# Side-chain edits to a minibinder against a bacterial isochorismatase hydrolase

A loop tyrosine is the landmark of this site on a bacterial isochorismatase hydrolase. It lies among leucines, a phenylalanine and several charged side chains, facing helices 2 and 3 of a 70-residue minibinder. All structures and binding effects described here come from computer models, not from measurement.

Target sequence: MGKFFLDKTNAALVIIDIQDRLAAAMKVKNEVIKNCLHLIELSKMLNIPIVVTEQYPKGLGRTLVEIKEQLPVYQPIEKLTFSCCEEPNFLNEIKKLDKMSIILTGMETHICVLQTCIGLLREGFNVHIVRDAVCSRAKENWKTGIEFMRDAGAAITCTETVLFQLLKVAGTEEFKAISKKIK

Starting binder: GDDDDDDEENARVTERMQEIAEEESGSPRAAAIALYLFLIIPLAEGVKRLDIDEFRAFLSEFLPDYRAAQ

Computed backbone of the complex, before any changes:
Amino acid sequence: MGKFFLDKTNAALVIIDIQDRLAAAMKVKNEVIKNCLHLIELSKMLNIPIVVTEQYPKGLGRTLVEIKEQLPVYQPIEKLTFSCCEEPNFLNEIKKLDKMSIILTGMETHICVLQTCIGLLREGFNVHIVRDAVCSRAKENWKTGIEFMRDAGAAITCTETVLFQLLKVAGTEEFKAISKKIK
Amino acid sequence: GDDDDDDEENARVTERMQEIAEEESGSPRAAAIALYLFLIIPLAEGVKRLDIDEFRAFLSEFLPDYRAAQ
């Protein structure tokens, strides 16, 4: 039951590989970008750390400008691997944050997101997959990735659920600001 | 039609690219990553046909980077 708790003191947000050329191949990129921006905004308000990855930016480009401009600091962890956990810089950074729960977003759901989810679960983290902030080129691959991660023990969630879990108390200034944007 | 011909040609070319990547890298894992990365680029640019010569050029850049990161 503890693995399903999410609050501002135990969470980190991870944004996987939302890069120019990869995002251009995605049919639902605009919805994923919008949802990631909501999560970034709340993370900044609540001082939740944000980690960004990029796979081989020579080939895939950099993180989309819409996301880059909203990050408090743009210091992506570059990797050649599918799993972020196989990149030592990523795993060391995640462990240094000392957060039990990892909120995963990005692309592709069934490749880099899935393999990172499995790696984080093996390392003992609680993993929350934001189903409307991850995508794949094909909907059936997105669906397979979600089902796989659920069966592996990740919490499958959505942007609004994460936002309200982190906010907890109606009436705060953070709650009012976010509620106005997601209506 | 032209789309069907492109799909058949791309399937044949993809199979050949996988063979080339495995031979040149000596690593099925490096080959899988290289193929994935290369296949995304044409989709992003709207290119319908894959080109083995372009893939070989990509490999010549990617494989040294991959080996340096090991």

Binder helix 2 runs along a nonpolar surface that includes target L22, L60, L80 and F82, with salt bridges to target E86 and R21 on either side. Helix 3 covers the landmark tyrosine, target Y56. Each step edits the current lead, initially the starting binder, and is compared with it.

## Step 1: L37I/I40V

In helix 2, binder L37 rests against target Q55, Y56 and L60, and I40 against target L22, L60 and R137. After L37I/I40V, the predicted affinity is about the same, and neither edit is kept. I37 trades Q55 for G59, while the shorter V40 only grazes R137. The edits may be individually mild or may offset each other.

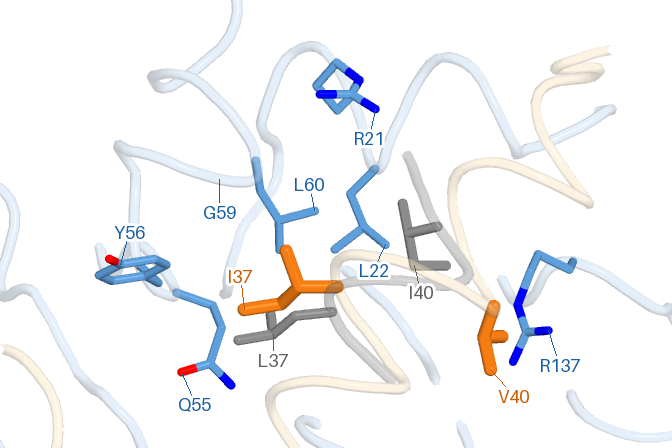
L37I/I40V near target L22, Q55, Y56, L60 and R137, with old side chains gray, new ones orange and target residues blue. Dashes in these pictures mark polar contacts in a single prediction; the text follows the consensus of the predictions, so the two can differ.

## Step 2: I40S/E61F

Binder I40 lies against target L22, L60 and R137, while E61 in helix 3 skims target Y56 and K58. With I40S/E61F, the binder is predicted to bind far less tightly, and both edits are dropped. The pose shifts, S40 makes only marginal contact, and F61 merely brushes Y56. A small polar serine probably covers the leucines poorly, although E61F may share the cost.

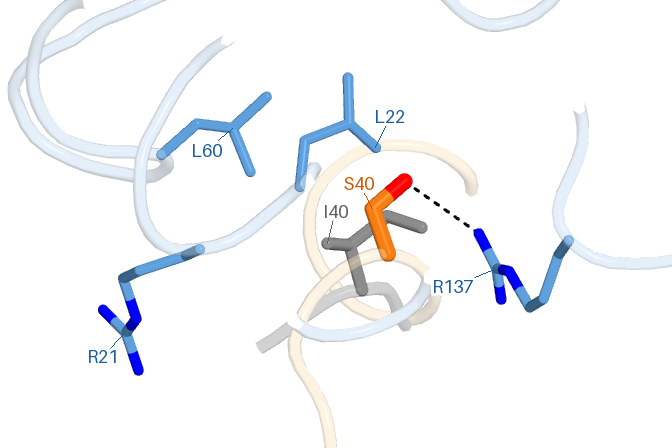
I40S with target R21, L22, L60 and R137.

## Step 3: L43M/F62E

Binder L43 in helix 2 just reaches target A25 and R137, and F62 in helix 3 leans on target Y56. L43M/F62E pushes predicted binding sharply downward and is discarded. The variant cannot be placed reliably on the target. Replacing an aromatic partner of Y56 with a charge is a plausible cause, but it is not tested alone.

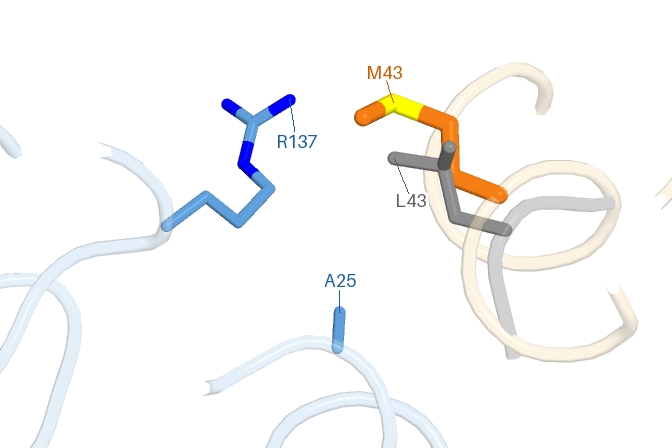
L43M with target A25 and R137.

## Step 4: Y36W

Binder Y36 in helix 2 sits against target F82, E108 and I111 and hydrogen-bonds to E108. After Y36W, the computed affinity is much lower, so tyrosine stays. No dependable binding arrangement emerges. The larger ring may be hard to accommodate in this version of the binder, but there are no contacts to confirm that.

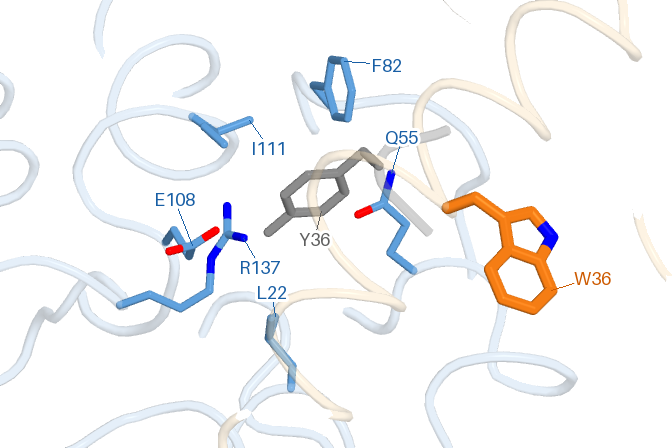
Y36W laid onto the earlier pose, with target F82, E108 and I111.

## Step 5: L43E

Binder L43 has only glancing contact with target A25 and R137. With L43E, the binder is expected to bind about as tightly, and the edit is not adopted. E43 lies against R137 and forms a salt bridge with it, but binder E45 loses its bridge to target R21. The gain and loss may cancel.

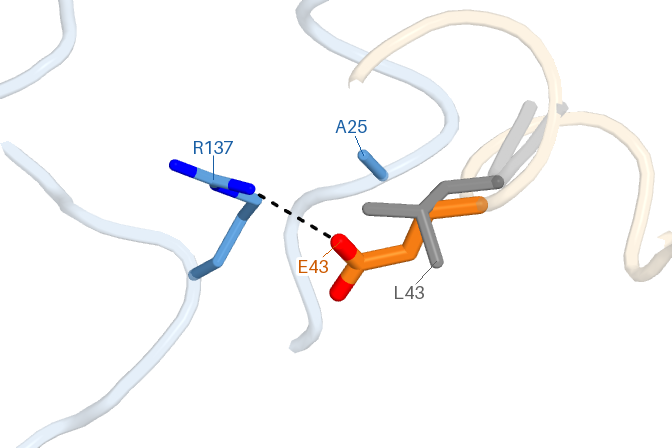
L43E with target A25 and R137.

## Step 6: E61Q

Binder E61 lies at the fringe of target Y56 and K58. E61Q leaves predicted binding essentially where it was, and the current lead stands. Q61 brushes the same residues, which suggests that the charge contributes little in this design.

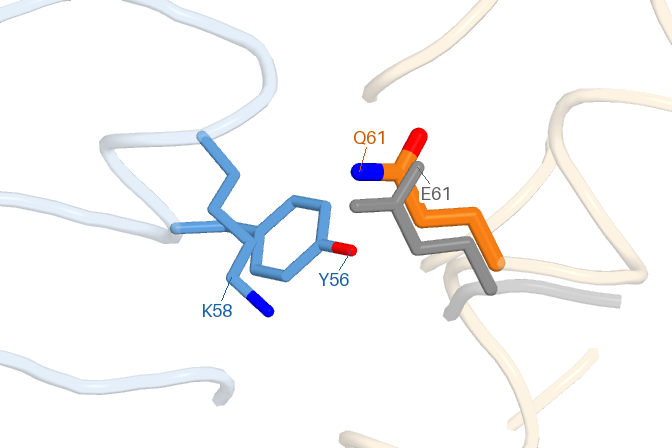
E61Q with target Y56 and K58.

## Step 7: E61I/F62W

Binder E61 skims target Y56 and K58, while F62 presses against Y56. After E61I/F62W, the modelled affinity is lower, and the pair is rejected. W62 still meets Y56, but helix 2 loses contacts: I33 with target L80, L37 with Q55, and I40 with L60, which binder I41 now touches. The bulkier ring may disturb the seating of that helix, though E61I could also contribute.

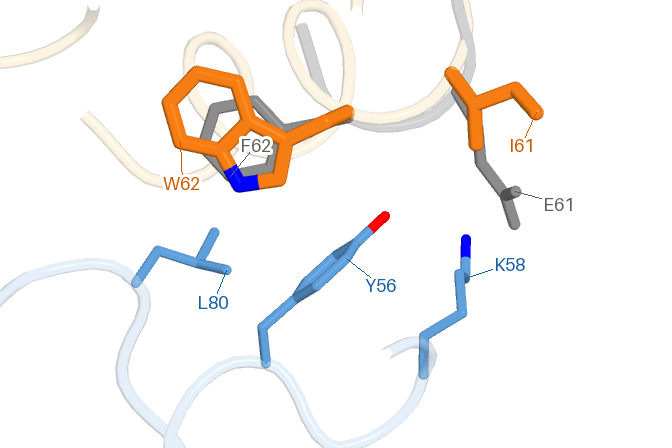
E61I/F62W with target Y56, K58 and L80.

## Step 8: A44E/A69L

Binder A44 in helix 2 sits against target R21, and A69 in helix 3 grazes target L80. With A44E/A69L, the binder is predicted to bind less tightly, so both alanines remain. L69 gains firmer contact with L80, but E44 finds no lasting partner and binder E45 loses its bridge to R21. A small residue may suit the close approach to R21 better, although the edits are not separated.

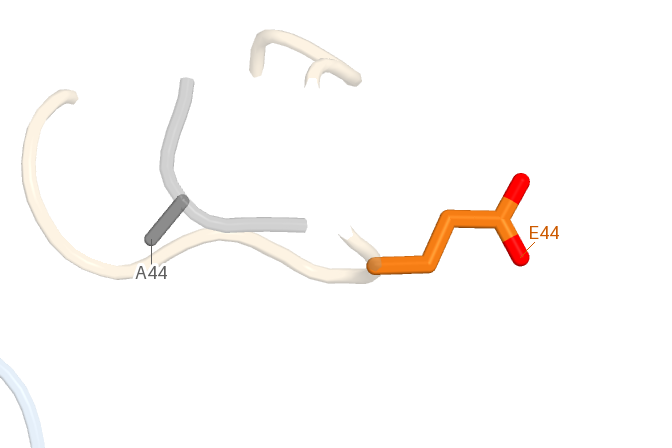
A44E, with the earlier binder laid onto the new pose.

## Step 9: Y36H

Binder Y36 contacts target F82 and I111 and donates a hydrogen bond to target E108. Y36H moves predicted binding downward and is not retained. H36 keeps only F82, and binder I40 parts from target R137. The smaller ring seems too short to span the nonpolar surface and reach the carboxylate.

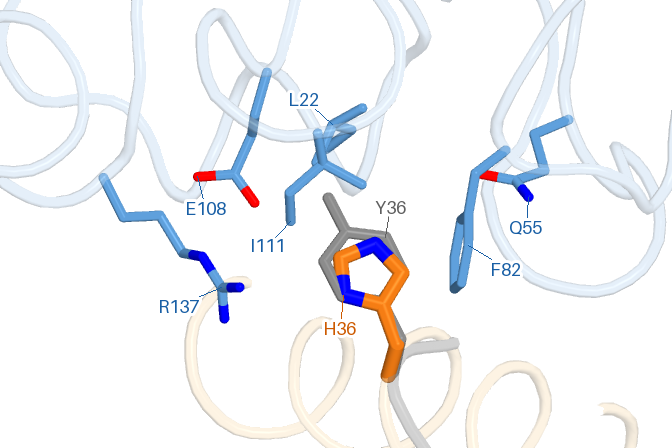
Y36H with target F82, E108 and I111.

## Step 10: D65V

Binder D65 in helix 3 lies against target Y56 and K58, hydrogen-bonding to the tyrosine and pairing with the lysine. After D65V, the predicted affinity is about the same, and aspartate stays. V65 gives up these contacts and just brushes target L80. Binder E61 takes over the salt bridge to K58, which may compensate.

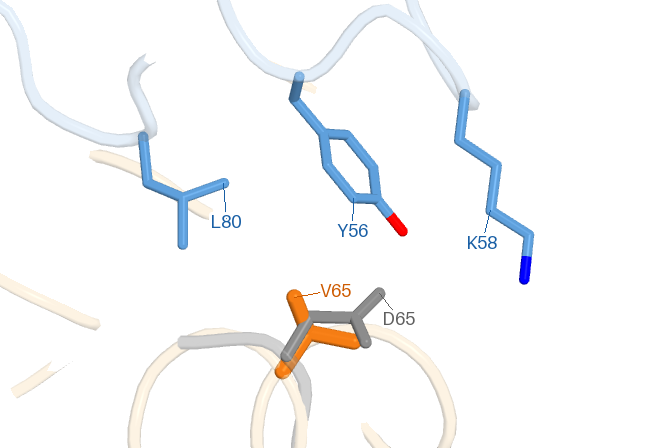
D65V with target Y56, K58 and L80.

## Step 11: E45I/E61P

Binder E45 in helix 2 forms a salt bridge with target R21, and E61 lightly touches target Y56 and K58. With E45I/E61P, the binder is expected to bind much less tightly, and neither edit is kept. Its position on the target becomes uncertain. Isoleucine cannot pair with R21, and proline lacks the backbone NH that a helix needs, so either could be responsible.

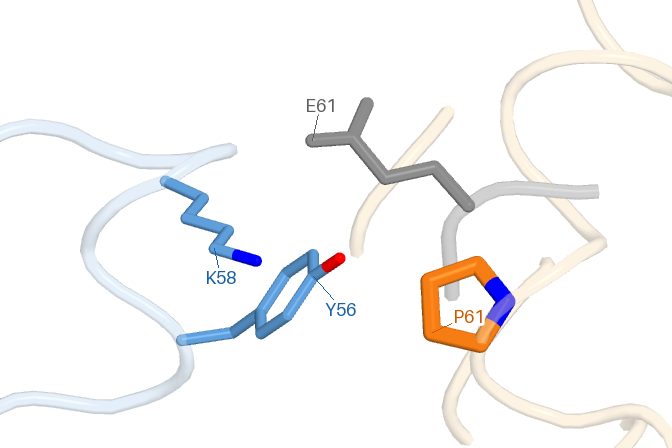
E61P laid onto the earlier pose, with target Y56 and K58.

## Step 12: E45D/P64E

Binder E45 pairs with target R21, whereas P64 in helix 3 has no persistent contact with the target. E45D/P64E pushes predicted binding upward, and this variant becomes the current lead. D45 preserves the salt bridge, E64 stays clear of the target, and binder E61 gains a bridge to target K58. Removing proline may steady helix 3, or the shorter acid may suit R21; the pair does not show which.

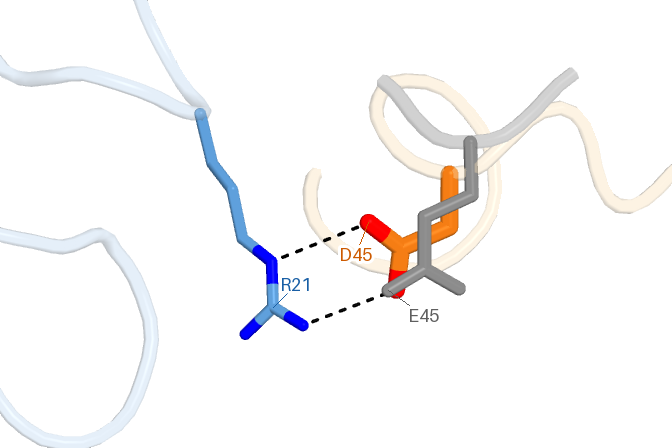
E45D with target R21.

## Step 13: L37I

In the current lead, binder L37 contacts target Y56 and L60. After L37I, the computed affinity is higher, and the edit is carried forward. I37 also reaches target Q55, and binder D65 settles against target K58. The β-branched side chain may fit this surface better. Its neutral showing in step 1 could reflect the accompanying I40V or the earlier background.

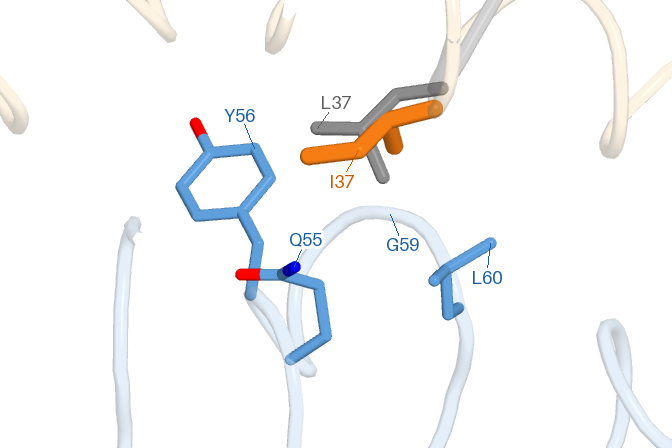
L37I with target Q55, Y56, G59 and L60.

## Step 14: Y36W

Binder Y36, now beside I37, still touches target F82, E108 and I111 and hydrogen-bonds to E108. With Y36W, the binder is predicted to bind about as tightly, and tyrosine is retained. W36 keeps the hydrogen bond and extends to target L22, Q55 and L60, while binder L43 loses its contact with target R137. The contrast with step 4 suggests that tolerance of tryptophan depends on the rest of the binder.

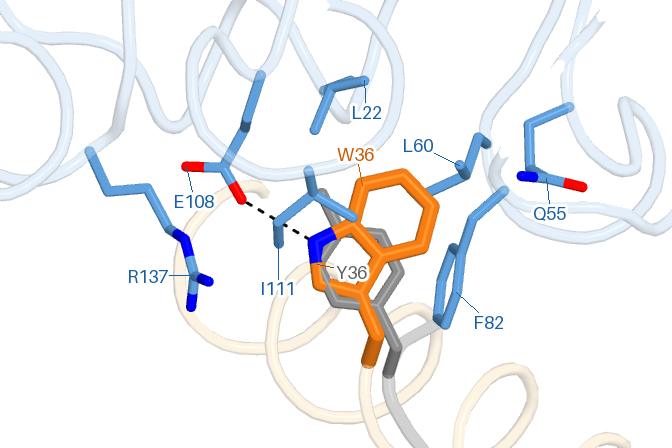
Y36W with target L22, Q55, L60, F82, E108 and I111.

## Step 15: E61R/F62Q

Binder E61 now bridges to target K58, and F62 rests on target Y56. E61R/F62Q drives predicted binding steeply downward and is discarded. R61 loses the bridge and places a positive charge near the lysine. Q62 still touches Y56 but offers no aromatic face. Both changes probably hurt, in unknown proportions.

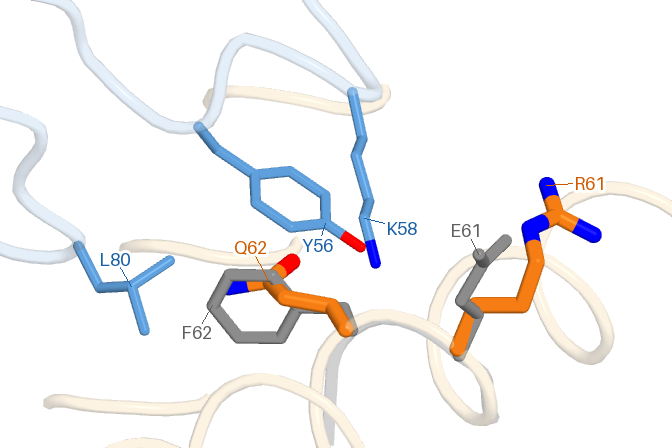
E61R/F62Q with target Y56, K58 and L80.

## Step 16: P42A

Binder P42 lies within helix 2 and makes no consistent contact with the target. After P42A, the modelled affinity is higher, and the variant becomes the current lead. A42 does not engage the target either, and binder E61 replaces D65 in lying against target K58. The contacts explain little. Alanine may instead stabilize the helix by restoring a backbone hydrogen bond.

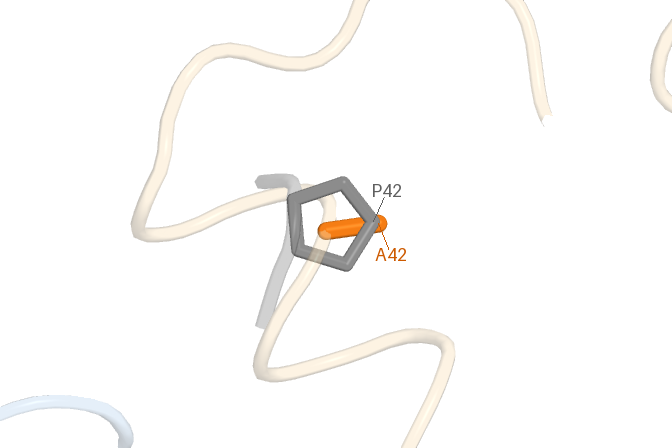
P42A in the binder.

## Step 17: R29Q

Binder R29 in helix 2 forms a salt bridge with target E86. With R29Q, the binder is expected to bind about as tightly, and arginine stays. Q29 hydrogen-bonds to E86, and binder I33 gains contact with target T81. A neutral donor appears sufficient here.

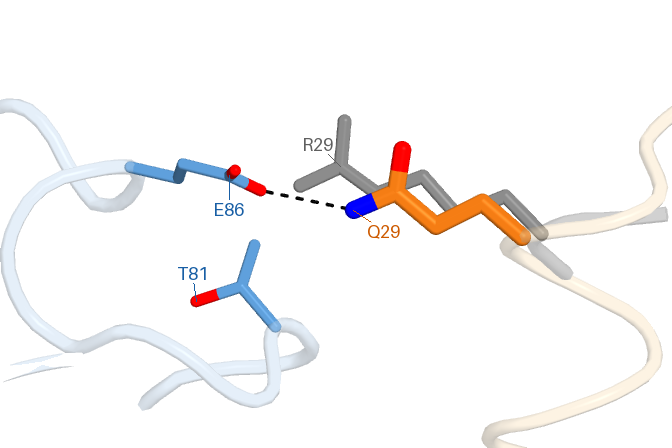
R29Q with target T81 and E86.

## Step 18: I40L

Binder I40 rests against target L22, L60 and R137. I40L shifts predicted binding downward and is not kept. L40 retains L22 and R137 but loses L60. Since the two side chains are the same size, the position of the branch probably matters, consistent with the tolerance of β-branched valine in step 1.

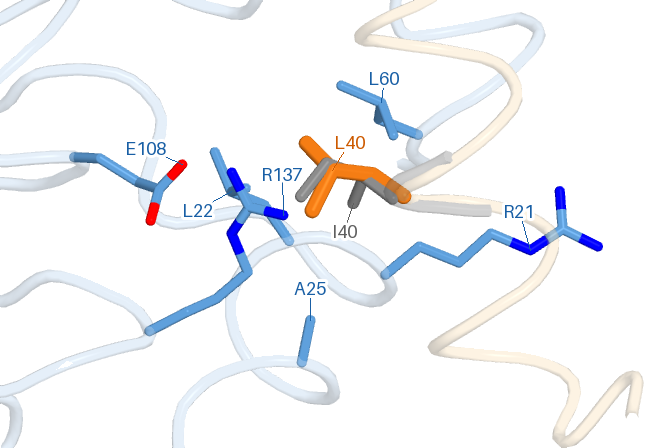
I40L with target L22, L60 and R137.

## The final design

The best design overall comes from step 16 and carries L37I/P42A/E45D/P64E. It is predicted to bind far better than the starting binder, and its interface is modelled with confidence.

Final binder: GDDDDDDEENARVTERMQEIAEEESGSPRAAAIALYIFLIIALADGVKRLDIDEFRAFLSEFLEDYRAAQ

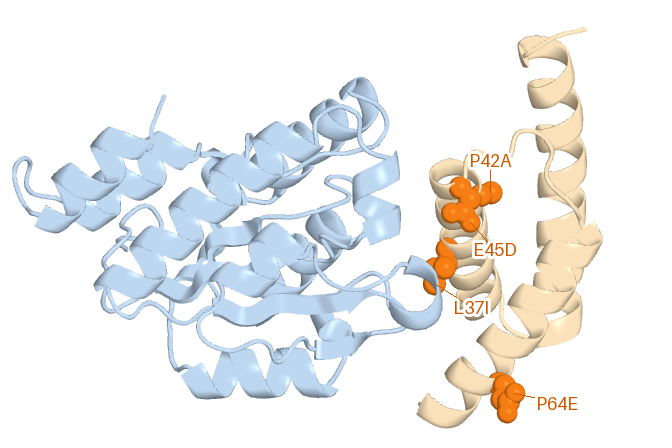
The final complex, with the target pale blue, the binder pale orange and side chains that differ from the start as orange spheres.

## What the target wants from a binder

The predictions favor a nonpolar face on binder helix 2, with I33 against target L80 and F82, I37 against Q55, Y56 and L60, and I40 against L22, L60 and R137. Isoleucine is preferred to leucine at both 37 and 40. Binder position 36 suits a large aromatic that can hydrogen-bond to target E108: tyrosine serves throughout, tryptophan in only one background, and histidine falls short.

On helix 3, binder F58 and F62 cover target Y56, and Y66 meets target L80. Every replacement of F62 fares worse, though always alongside another edit. Around this core, the models favor an acid at binder 45 for target R21, an acid at 61 or 65 for K58, and a hydrogen-bond donor at 29 for E86. These polar contacts appear more forgiving, and an added salt bridge need not improve predicted binding.

The predictions argue against proline within the binding helices, most clearly at binder 42. On the weaker evidence of paired edits, they also discourage serine at 40, glutamate at 44, and a positive charge facing target K58.